Client: The target is a catalase-related peroxidase, with this sequence: MPLPSDEKLLALAQDLLNQFDAIFGLHPGFRPAHAKGVMLSGTFTPSREAASLTRAPHITRDSTPVTARFSNSTGLPEIPDSEPNANPRGLAIRFNLAEHVHTDIVSHSTDGFPTRTGQEFLEFLRAAAASQAAKEPPSPIEKFLASHPAALQFVQTPKPSPSSFANEAYFGVTAMRFTNKDGLSRFGRYRIVPEAGVSHLDGDADAKEPNFLFDELTSRIKGAPVNFQILVQVADSSDTVDDATVHWPERRPLIQFGRVSLTALVPENAHEQKKIIFDPIPRVDGIEASNDPLLELRAAIYLMSGRRRRQAPE

The starting binder is: MKKDKKFKRLIAGAFFLLFLAGGAILYRAYKNGKKISKEEYKELKRKMYEAALKMAERLLKEQE

Co-folded model of the target and the binder:
Amino acid sequence: MPLPSDEKLLALAQDLLNQFDAIFGLHPGFRPAHAKGVMLSGTFTPSREAASLTRAPHITRDSTPVTARFSNSTGLPEIPDSEPNANPRGLAIRFNLAEHVHTDIVSHSTDGFPTRTGQEFLEFLRAAAASQAAKEPPSPIEKFLASHPAALQFVQTPKPSPSSFANEAYFGVTAMRFTNKDGLSRFGRYRIVPEAGVSHLDGDADAKEPNFLFDELTSRIKGAPVNFQILVQVADSSDTVDDATVHWPERRPLIQFGRVSLTALVPENAHEQKKIIFDPIPRVDGIEASNDPLLELRAAIYLMSGRRRRQAPE
Amino acid sequence: MKKDKKFKRLIAGAFFLLFLAGGAILYRAYKNGKKISKEEYKELKRKMYEAALKMAERLLKEQE
């Protein structure tokens, strides 16, 4: 994954990285957000329908090895899994196509984002941080929300804790452009649906052990595979594809993309988590980024934070 | 019923915002620094939740 040459984009990425560090502290060897995680390995099997959507290499094969990372929100490496602010949860999937060739999906357990642009997101985080010192309402974050209805909507969207990482749905949120062998292109958003069903905890159940989700997942994988169906919500020509704050109507078609079956913990999990750098931009034939401004920014942040993370002492 | 759900959602959102504002620092002081006791951390979290209630009330009123 190359570092972009756009100086304004790089400066914004650095400002966001610094802001995460200011909020959560600097934790060498860990991600500035989604710091607490675990990696599993398994296999992706494409659906028959996926070929109508894309010609990507993992659709034309019988199966593709995958590496998946489940995570909590925040840059706190030891955030209790029971903390409400550990939501949304993350799921990143690497499709290992060949030596040095891969494509990734990055997803979260909430279908949305508070702002359209990274600059607005930086302003959101800064307004929240500045609100600590506010003596009287409205605080800076309240002022921000008053002028940013999408951010307010995001803040009030439910983010319940799952009973298991295997009992949660995950959403790509940003649109991708899918192109099939006939050259037909359509925009879509990933939805990753658990075969074990969605199950959320009661919001008042605060008695769980700090690592209960990771302990549950470790125990679960010893007994059976952890399986997800990947779907693509397909836009029509009227839909907004470059704004993560704008949902598409629920009646939009869902095309089956394929199945992920996770069967083992990755050995040397802490080391491998430190090393892997996911790419929110797919960079493969048949699946490309939309013009959503978050995609290039997130890729820059992931690369910058990943290079920093790899340099930290073990 | 509908208003109750909206208010509860705003409380959760406000708690998240206060966590970003300074609650993460308090958690770090408890877990990593051991500068405050478990009882002190619970009391600070309770106060943060009370602040979230007040913020949620203001956000609800502004939307209405």
């Amino acid at each position: 994954m190359p570092l972009p040459s756009d100086e304004k984009l790089l400066a914004l990425a650095q400002d966001l990285l610094n802001q995460f560090d200011a909020i959560f502290g600097l934790h060498p060897g860990f991600r500035p957000a989604h710091a607490k995680g675990v990696m599993l390995s398994g296999t992706f099997t494409p659906s028959r329908e996926a070929a109508s959507l894309t010609r990507a290499p993992h659709i034309t094969r019988d199966s593709t090895p995958v590496t998946a990372r489940f995570s909590n929100s925040t840059g706190l490496p030891e955030i209790p899994d029971s903390e409400p602010n550990a939501n949304p949860r993350g799921l990143a999937i690497r499709f290992n196509l060949a030596e040095h060739v891969h494509t990734d999906i990055v997803s979260h357990s909430t279908d949305g984002f508070p702002t359209r642009t990274g600059q607005e997101f930086l302003e959101f985080l800064r307004a929240a941080a500045a609100s600590q010192a506010a003596k009287e309402p409205p605080s800076p974050i309240e002022k921000f929300l008053a002028s940013h209805p999408a951010a307010l909507q995001f803040v009030q969207t439910p983010k319940p804790s799952p009973s298991s990482f295997a009992n949660e749905a995950y959403f790509g949120v940003t649109a991708m452009r899918f192109t099939n062998k006939d050259g037909l292109s359509r925009f879509g958003r990933y939805r990753i649906v658990p075969e074990a069903g969605v199950s959320h905890l009661d919001g008042d159940a605060d008695a769980k052990e700090p690592n209960f989700l990771f302990d549950e997942l470790t125990s679960r994988i010893k007994g059976a595979p952890v399986n997800f169906q990947i779907l693509v919500q397909v836009a029509d020509s009227s839909d907004t594809v470059d704004d993560a704050t704008v949902h598409w109507p629920e009646r939009r078609p869902l095309i089956q993309f394929g199945r992920v079956s996770l069967t083992a913990l990755v050995p040397e999990n802490a080391h491998e988590q430190k090393k892997i750098i996911f790419d929110p931009i797919p960079r493969v034939d048949g699946i490309e980024a939309s013009n959503d401004p978050l995609l290039e920014l997130r890729a820059a942040i992931y690369l910058m934070s990943g290079r920093r993370r790899r340099q930290a002492p073990e | 019923m509908k208003k109750d759900k909206k208010f509860k959602r705003l409380i959760a959102g406000a708690f998240f915002l206060l966590f970003l504002a300074g609650g993460a620092i308090l958690y770090r002081a408890y877990k990593n620094g051991k500068k405050i006791s478990k009882e002190e951390y619970k009391e600070l979290k309770r106060k943060m939740y009370e602040a979230a209630l007040k913020m949620a009330e203001r956000l609800l009123k502004e939307q209405e």

All structures and outcomes here are computed predictions, and none rests on measurement.

What does mutating the binder's arginine 58 to phenylalanine do?

Consultant: It is predicted to destabilize the complex severely. Arg58, in helix 3, rests against the target's Pro137 and forms a salt bridge with Glu142. Phenylalanine cannot pair with that charge, which may be why no reliable binding pose emerges.

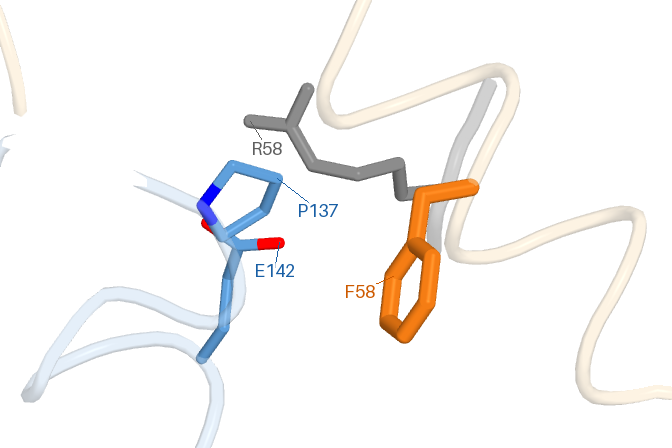
Arginine 58 to phenylalanine, overlaid on the parent's pose near Pro137 and Glu142, with the old side chain gray, the new one orange and target residues blue. Each close-up shows one of several predicted models, with close polar atoms joined by dashes; the text counts only contacts that most of the models share.

Client: What about lysine 2 to serine?

Consultant: Predicted affinity is higher, and this candidate becomes the parent sequence. Neither residue at this loop position touches the target consistently, so contacts don't explain the gain.

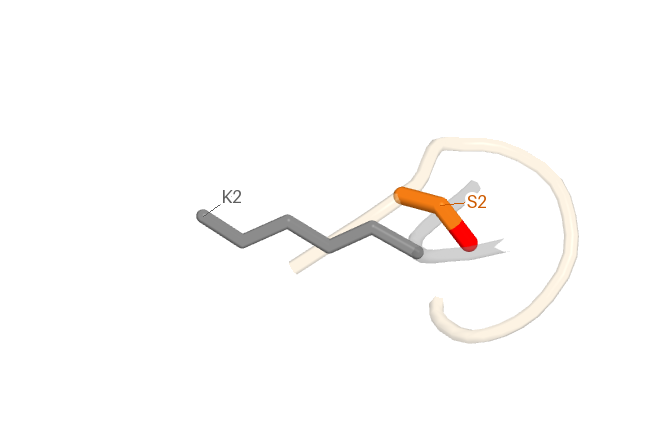
Lysine 2 to serine, with no target residue close enough to draw.

Client: And alanine 14 to tyrosine?

Consultant: This is expected to be a much weaker binder. Ala14, in helix 1, just grazes the target's Val155. Tyrosine reaches Glu142 and Leu145, while the binder's Leu59 and Gln63 lose Leu145 and Leu152. The bulky ring probably displaces helix 3.

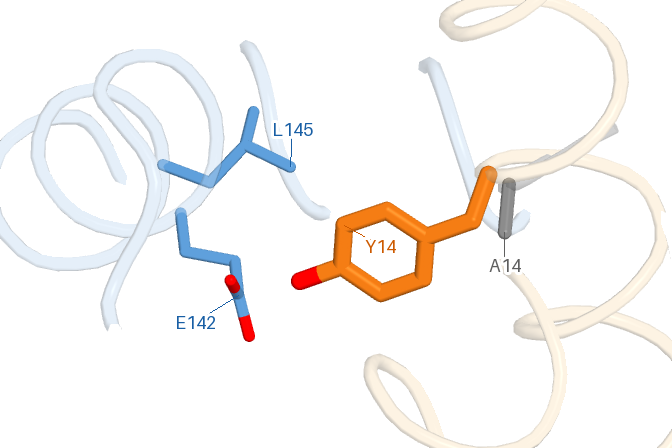
Alanine 14 to tyrosine, beside the target's Glu142 and Leu145.

Client: How does phenylalanine 19 to serine fare with tyrosine 27 to glutamine?

Consultant: Predicted affinity is about unchanged, so the parent sequence stays. In helix 1, Phe19 lies against the target's Leu76 and Asn85; serine keeps only Asn85, adding a backbone hydrogen bond. In helix 2, Tyr27 covers the target's Leu76, Glu78, Ile79 and Pro80 and hydrogen-bonds to the Glu78 backbone; glutamine retains Leu76 and Pro80. New contacts elsewhere may offset the losses.

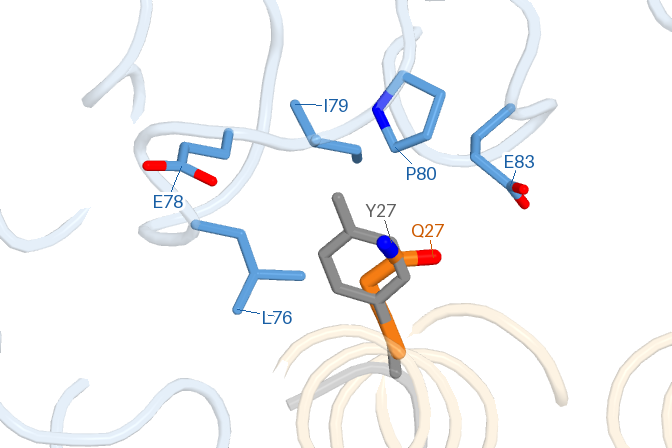
Tyrosine 27 to glutamine, near the target's Leu76, Glu78, Ile79 and Pro80.

Client: What about tyrosine 27 to phenylalanine?

Consultant: Predicted binding holds roughly level, and the mutation is not kept. Without the hydroxyl, the ring trades its former contacts for the target's Glu83, suggesting that the hydrogen bond to Glu78 is dispensable.

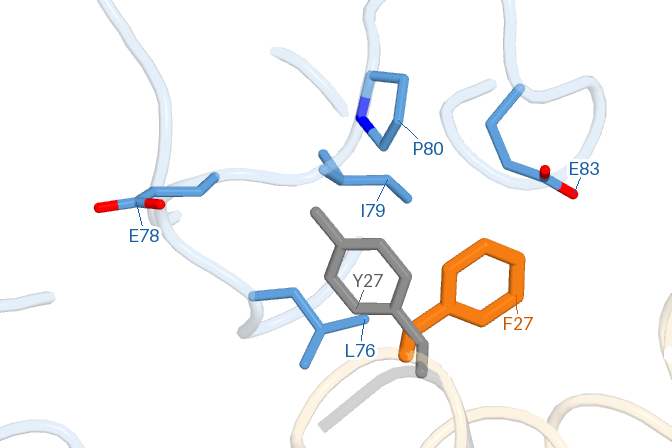
Tyrosine 27 to phenylalanine, near the target's Glu78, Pro80 and Glu83.

Client: And tyrosine 27 to arginine with leucine 59 to arginine?

Consultant: The pair is predicted to weaken binding greatly, leaving no dependable pose. Leu59, in helix 3, normally meets the target's Leu145, and Tyr27 covers Leu76 and Pro80. Charge may suit these nonpolar surfaces poorly, but neither mutation can be blamed individually.

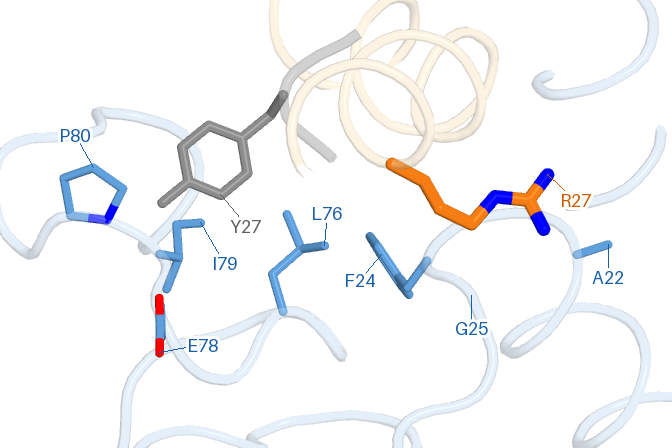
Tyrosine 27 to arginine, overlaid on the parent's pose near the target's Leu76, Glu78 and Pro80.

Client: What does alanine 21 to leucine do?

Consultant: It brings a large predicted loss. Ala21, in helix 1, sits against the target's Gln132. Leucine instead meets Ile23, Ala128 and Ala129, while the binder's Leu20 loses Ala128 and Phe19 loses Leu76. The extra bulk seems to unseat its neighbors.

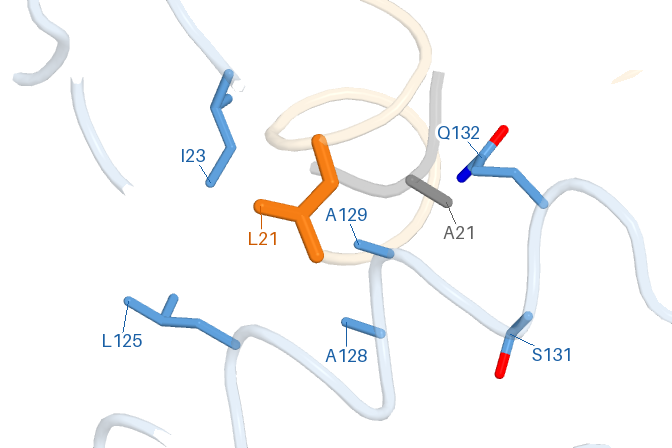
Alanine 21 to leucine, near the target's Ile23, Ala128, Ala129 and Gln132.

Client: And leucine 20 to isoleucine?

Consultant: Predicted affinity is far lower. Leu20, in helix 1, contacts the target's Phe24 and Ala128; isoleucine keeps Ala128 but swaps Phe24 for Ile23. Both side chains are hydrophobic and equal in size, so branching nearer the backbone probably spoils the fit.

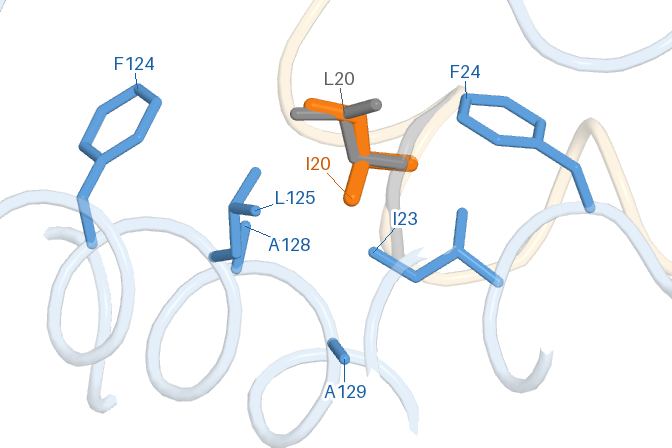
Leucine 20 to isoleucine, near the target's Ile23, Phe24 and Ala128.

Client: How about phenylalanine 19 to valine with glutamine 63 to arginine?

Consultant: Together they are predicted to destabilize the complex sharply, and its arrangement becomes uncertain. Valine has less reach toward the target's Leu76 and Asn85. Arginine replaces a helix 3 glutamine that touches the target's Leu152 and hydrogen-bonds to Gln156. Either change could be responsible.

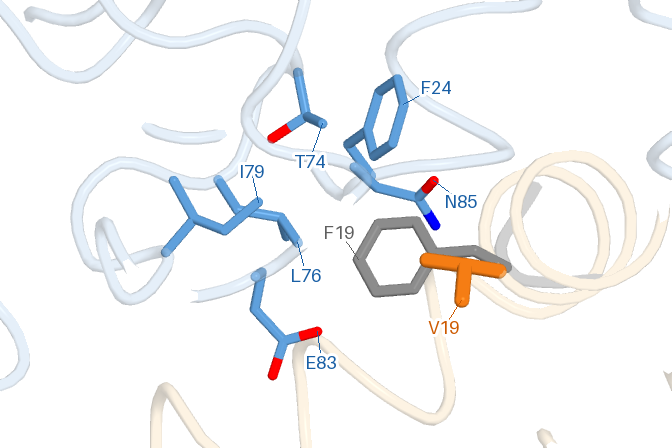
Phenylalanine 19 to valine, near the target's Leu76 and Asn85.

Client: What about tyrosine 27 to threonine?

Consultant: This is expected to be a weaker binder. Threonine retains only the target's Leu76, which the binder's Phe19 now loses. Since phenylalanine is tolerated, as is glutamine alongside Ser19, threonine may simply be too short or awkwardly branched.

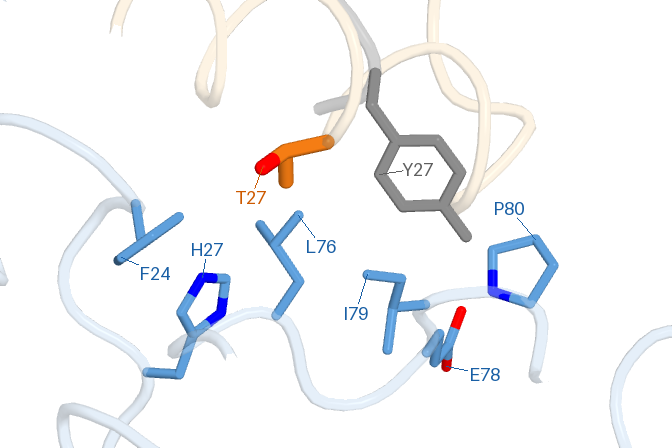
Tyrosine 27 to threonine, near the target's Leu76, Glu78 and Pro80.

Client: And glycine 13 to leucine with phenylalanine 19 to leucine?

Consultant: The predicted loss is large. Gly13, in helix 1, only brushes the target's Val155. Leucine there presses on Val155 and Gln156, while the binder's Arg9 and Leu10 lose Pro158 and Gln156 respectively. Leu19 keeps the target's Asn85 but not Leu76. Crowding at 13 is plausible, though the effects aren't separated.

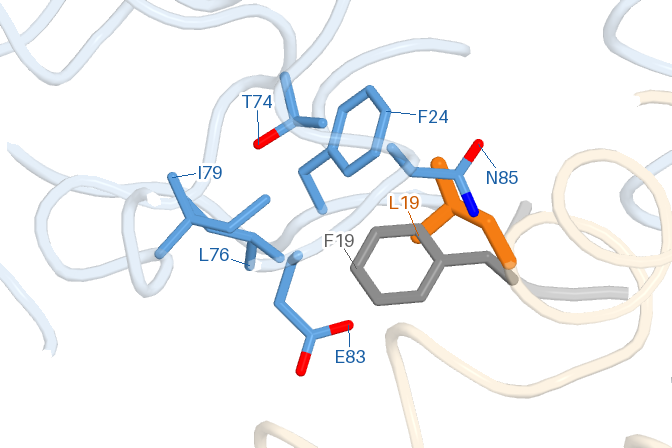
Phenylalanine 19 to leucine, near the target's Leu76 and Asn85.

Client: What of phenylalanine 16 to histidine with glycine 22 to glutamate?

Consultant: They are predicted to strengthen binding, and both enter the parent sequence. In helix 1, His16 keeps phenylalanine's contact with the target's Asn85, a polar partner that may suit it. In the following loop, Gly22 skims the target's Gln132, whereas glutamate rests on Ala133. The binder's Arg28 adds a hydrogen bond to the Ile23 backbone and Met55 gains Ile141, though Tyr27 loses some packing. Neither mutation can take sole credit.

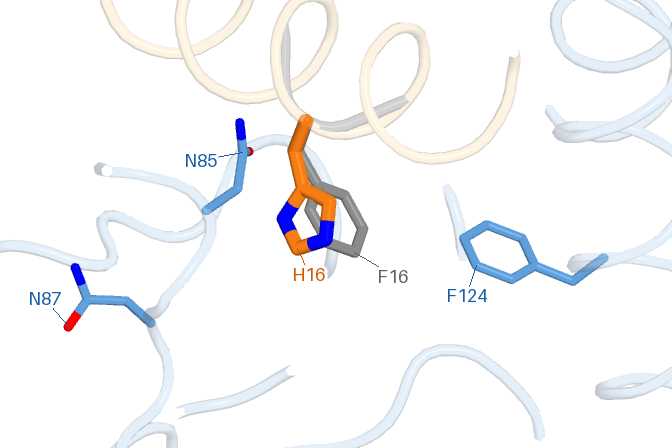
Phenylalanine 16 to histidine, near the target's Asn85, Asn87 and Phe124.

Client: And tyrosine 30 to leucine?

Consultant: Predicted affinity falls steeply. Neither side chain at this helix 2 position contacts the target steadily, and the small shifts elsewhere don't explain the loss. Tyrosine might support the binder's own fold.

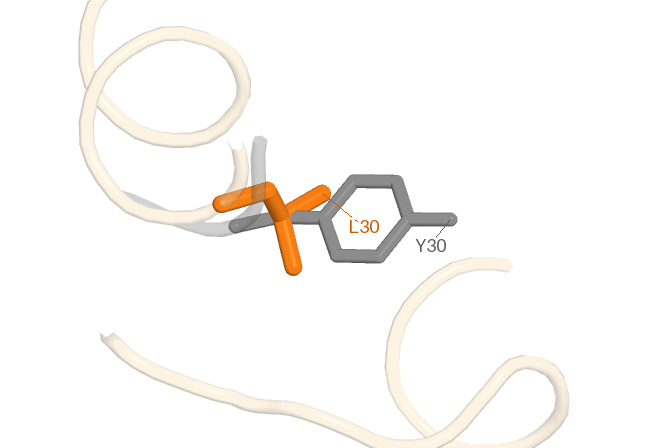
Tyrosine 30 to leucine, with no target residue close enough to draw.

Client: How does leucine 17 to alanine do with tyrosine 27 to methionine?

Consultant: That candidate is expected to be a far weaker binder. Leu17, in helix 1, nestles among the target's Phe124, Ile141 and Val155, while alanine hardly reaches Ala128 and Ile141. Met27 keeps Pro80 and gains Glu83, but loses Leu76 and the hydrogen bond to Glu78. Emptying the hydrophobic site at 17 is a likely contributor, although it isn't isolated.

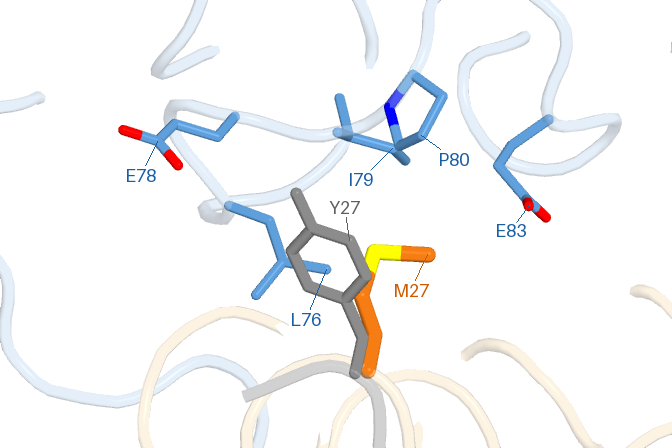
Tyrosine 27 to methionine, near the target's Leu76, Pro80 and Glu83.

Client: What about phenylalanine 19 to serine alone?

Consultant: It is predicted to weaken binding. Serine again gains a backbone hydrogen bond to the target's Asn85 but gives up Leu76, and the binder's Leu20 loses Ala128. The earlier neutral result involved Gln27 and a different parent, so serine's cost appears to depend on context.

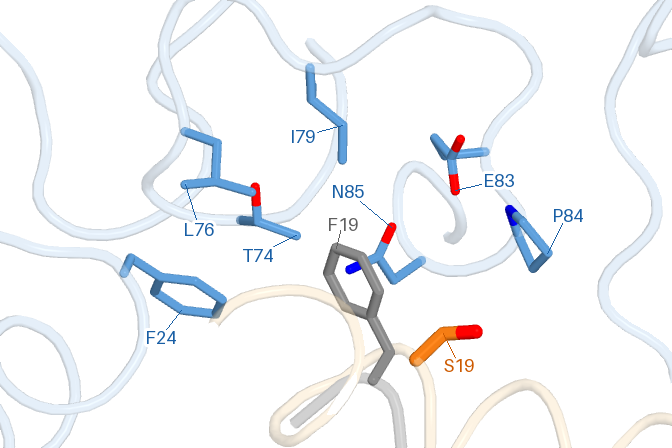
Phenylalanine 19 to serine, near the target's Leu76 and Asn85.

Client: And leucine 18 to phenylalanine with phenylalanine 19 to tyrosine?

Consultant: Predicted affinity is lower. Leu18, in helix 1, grazes the target's Ser131, while phenylalanine finds no steady partner. Tyr19 keeps Leu76 and Asn85 and adds Glu83, but the binder's Leu20 slips from Phe24 to Ile23. That echoes the isoleucine candidate and may matter, whichever mutation causes it.

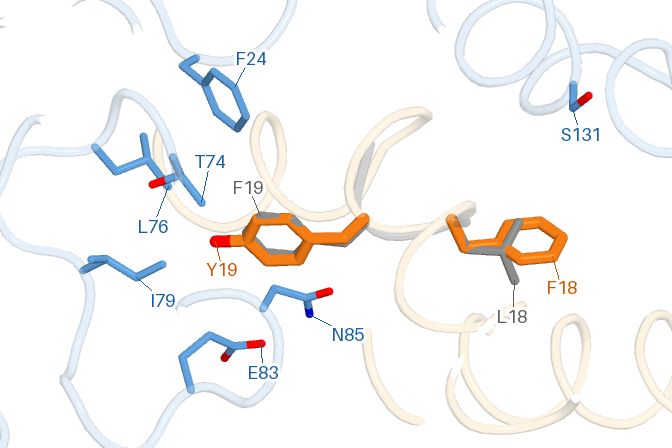
Leucine 18 to phenylalanine and phenylalanine 19 to tyrosine, near the target's Leu76, Glu83, Asn85 and Ser131.

Client: What does arginine 28 to lysine do?

Consultant: It is predicted to destabilize the complex. Arg28, in helix 2, hydrogen-bonds to the backbone of the target's Ile23 and Phe24 and lies against Phe24, Gly25 and Leu76. Lysine preserves the charge but loses the Ile23 bond and the Gly25 contact. Arginine's broad guanidinium group probably spans this backbone better.

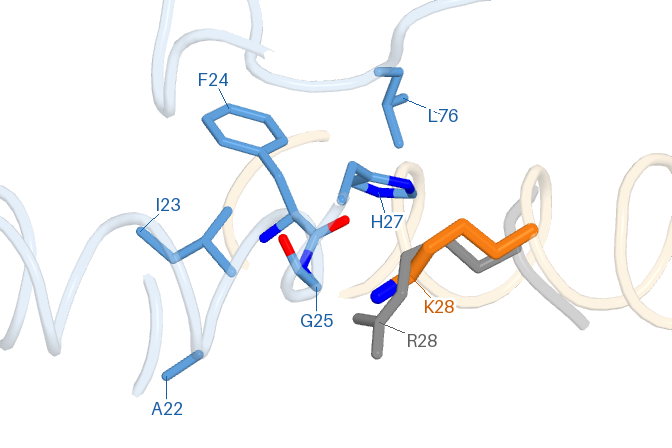
Arginine 28 to lysine, near the target's Ile23, Phe24, Gly25 and Leu76.

Client: Which design comes out best?

Consultant: The one combining lysine 2 to serine, phenylalanine 16 to histidine and glycine 22 to glutamate. It is expected to be a much stronger binder than the starting design, and its interface is confidently predicted.

Its sequence is: MSKDKKFKRLIAGAFHLLFLAEGAILYRAYKNGKKISKEEYKELKRKMYEAALKMAERLLKEQE

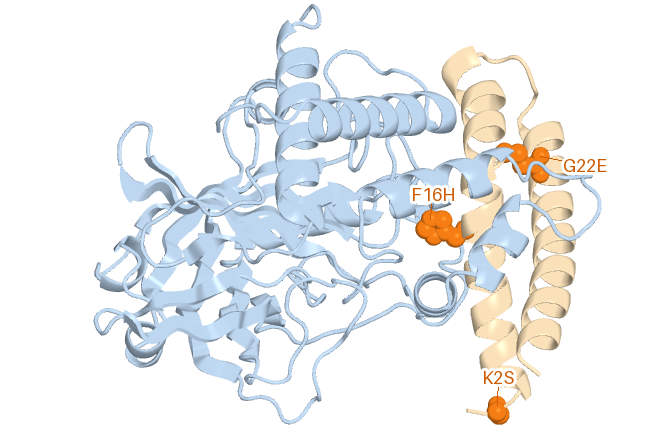
The final complex, with the target pale blue, the binder pale orange and side chains that differ from the start as orange spheres.

Client: So what does this target want from a binder?

Consultant: The predictions favor closely fitted hydrophobic side chains on helix 1: Leu17 against the target's Phe124, Ile141 and Val155, Leu20 against Phe24 and Ala128, and Phe19 against Leu76 and Asn85. They also favor arginine at 28 for the target's backbone and at 58 for Glu142. Position 27 accepts either tyrosine or phenylalanine. Leu59 on the target's Leu145 and Gln63 on Gln156 extend the interface, though their individual importance is unresolved, as is Leu17's. Ser2 is favored, and so are His16 and Glu22 as a pair.

The predictions argue against bulk at binder positions 14 and 21, and possibly 13, and against isoleucine at 20 or threonine at 27. They also discourage replacing Tyr30 with leucine, even though it lies off the interface.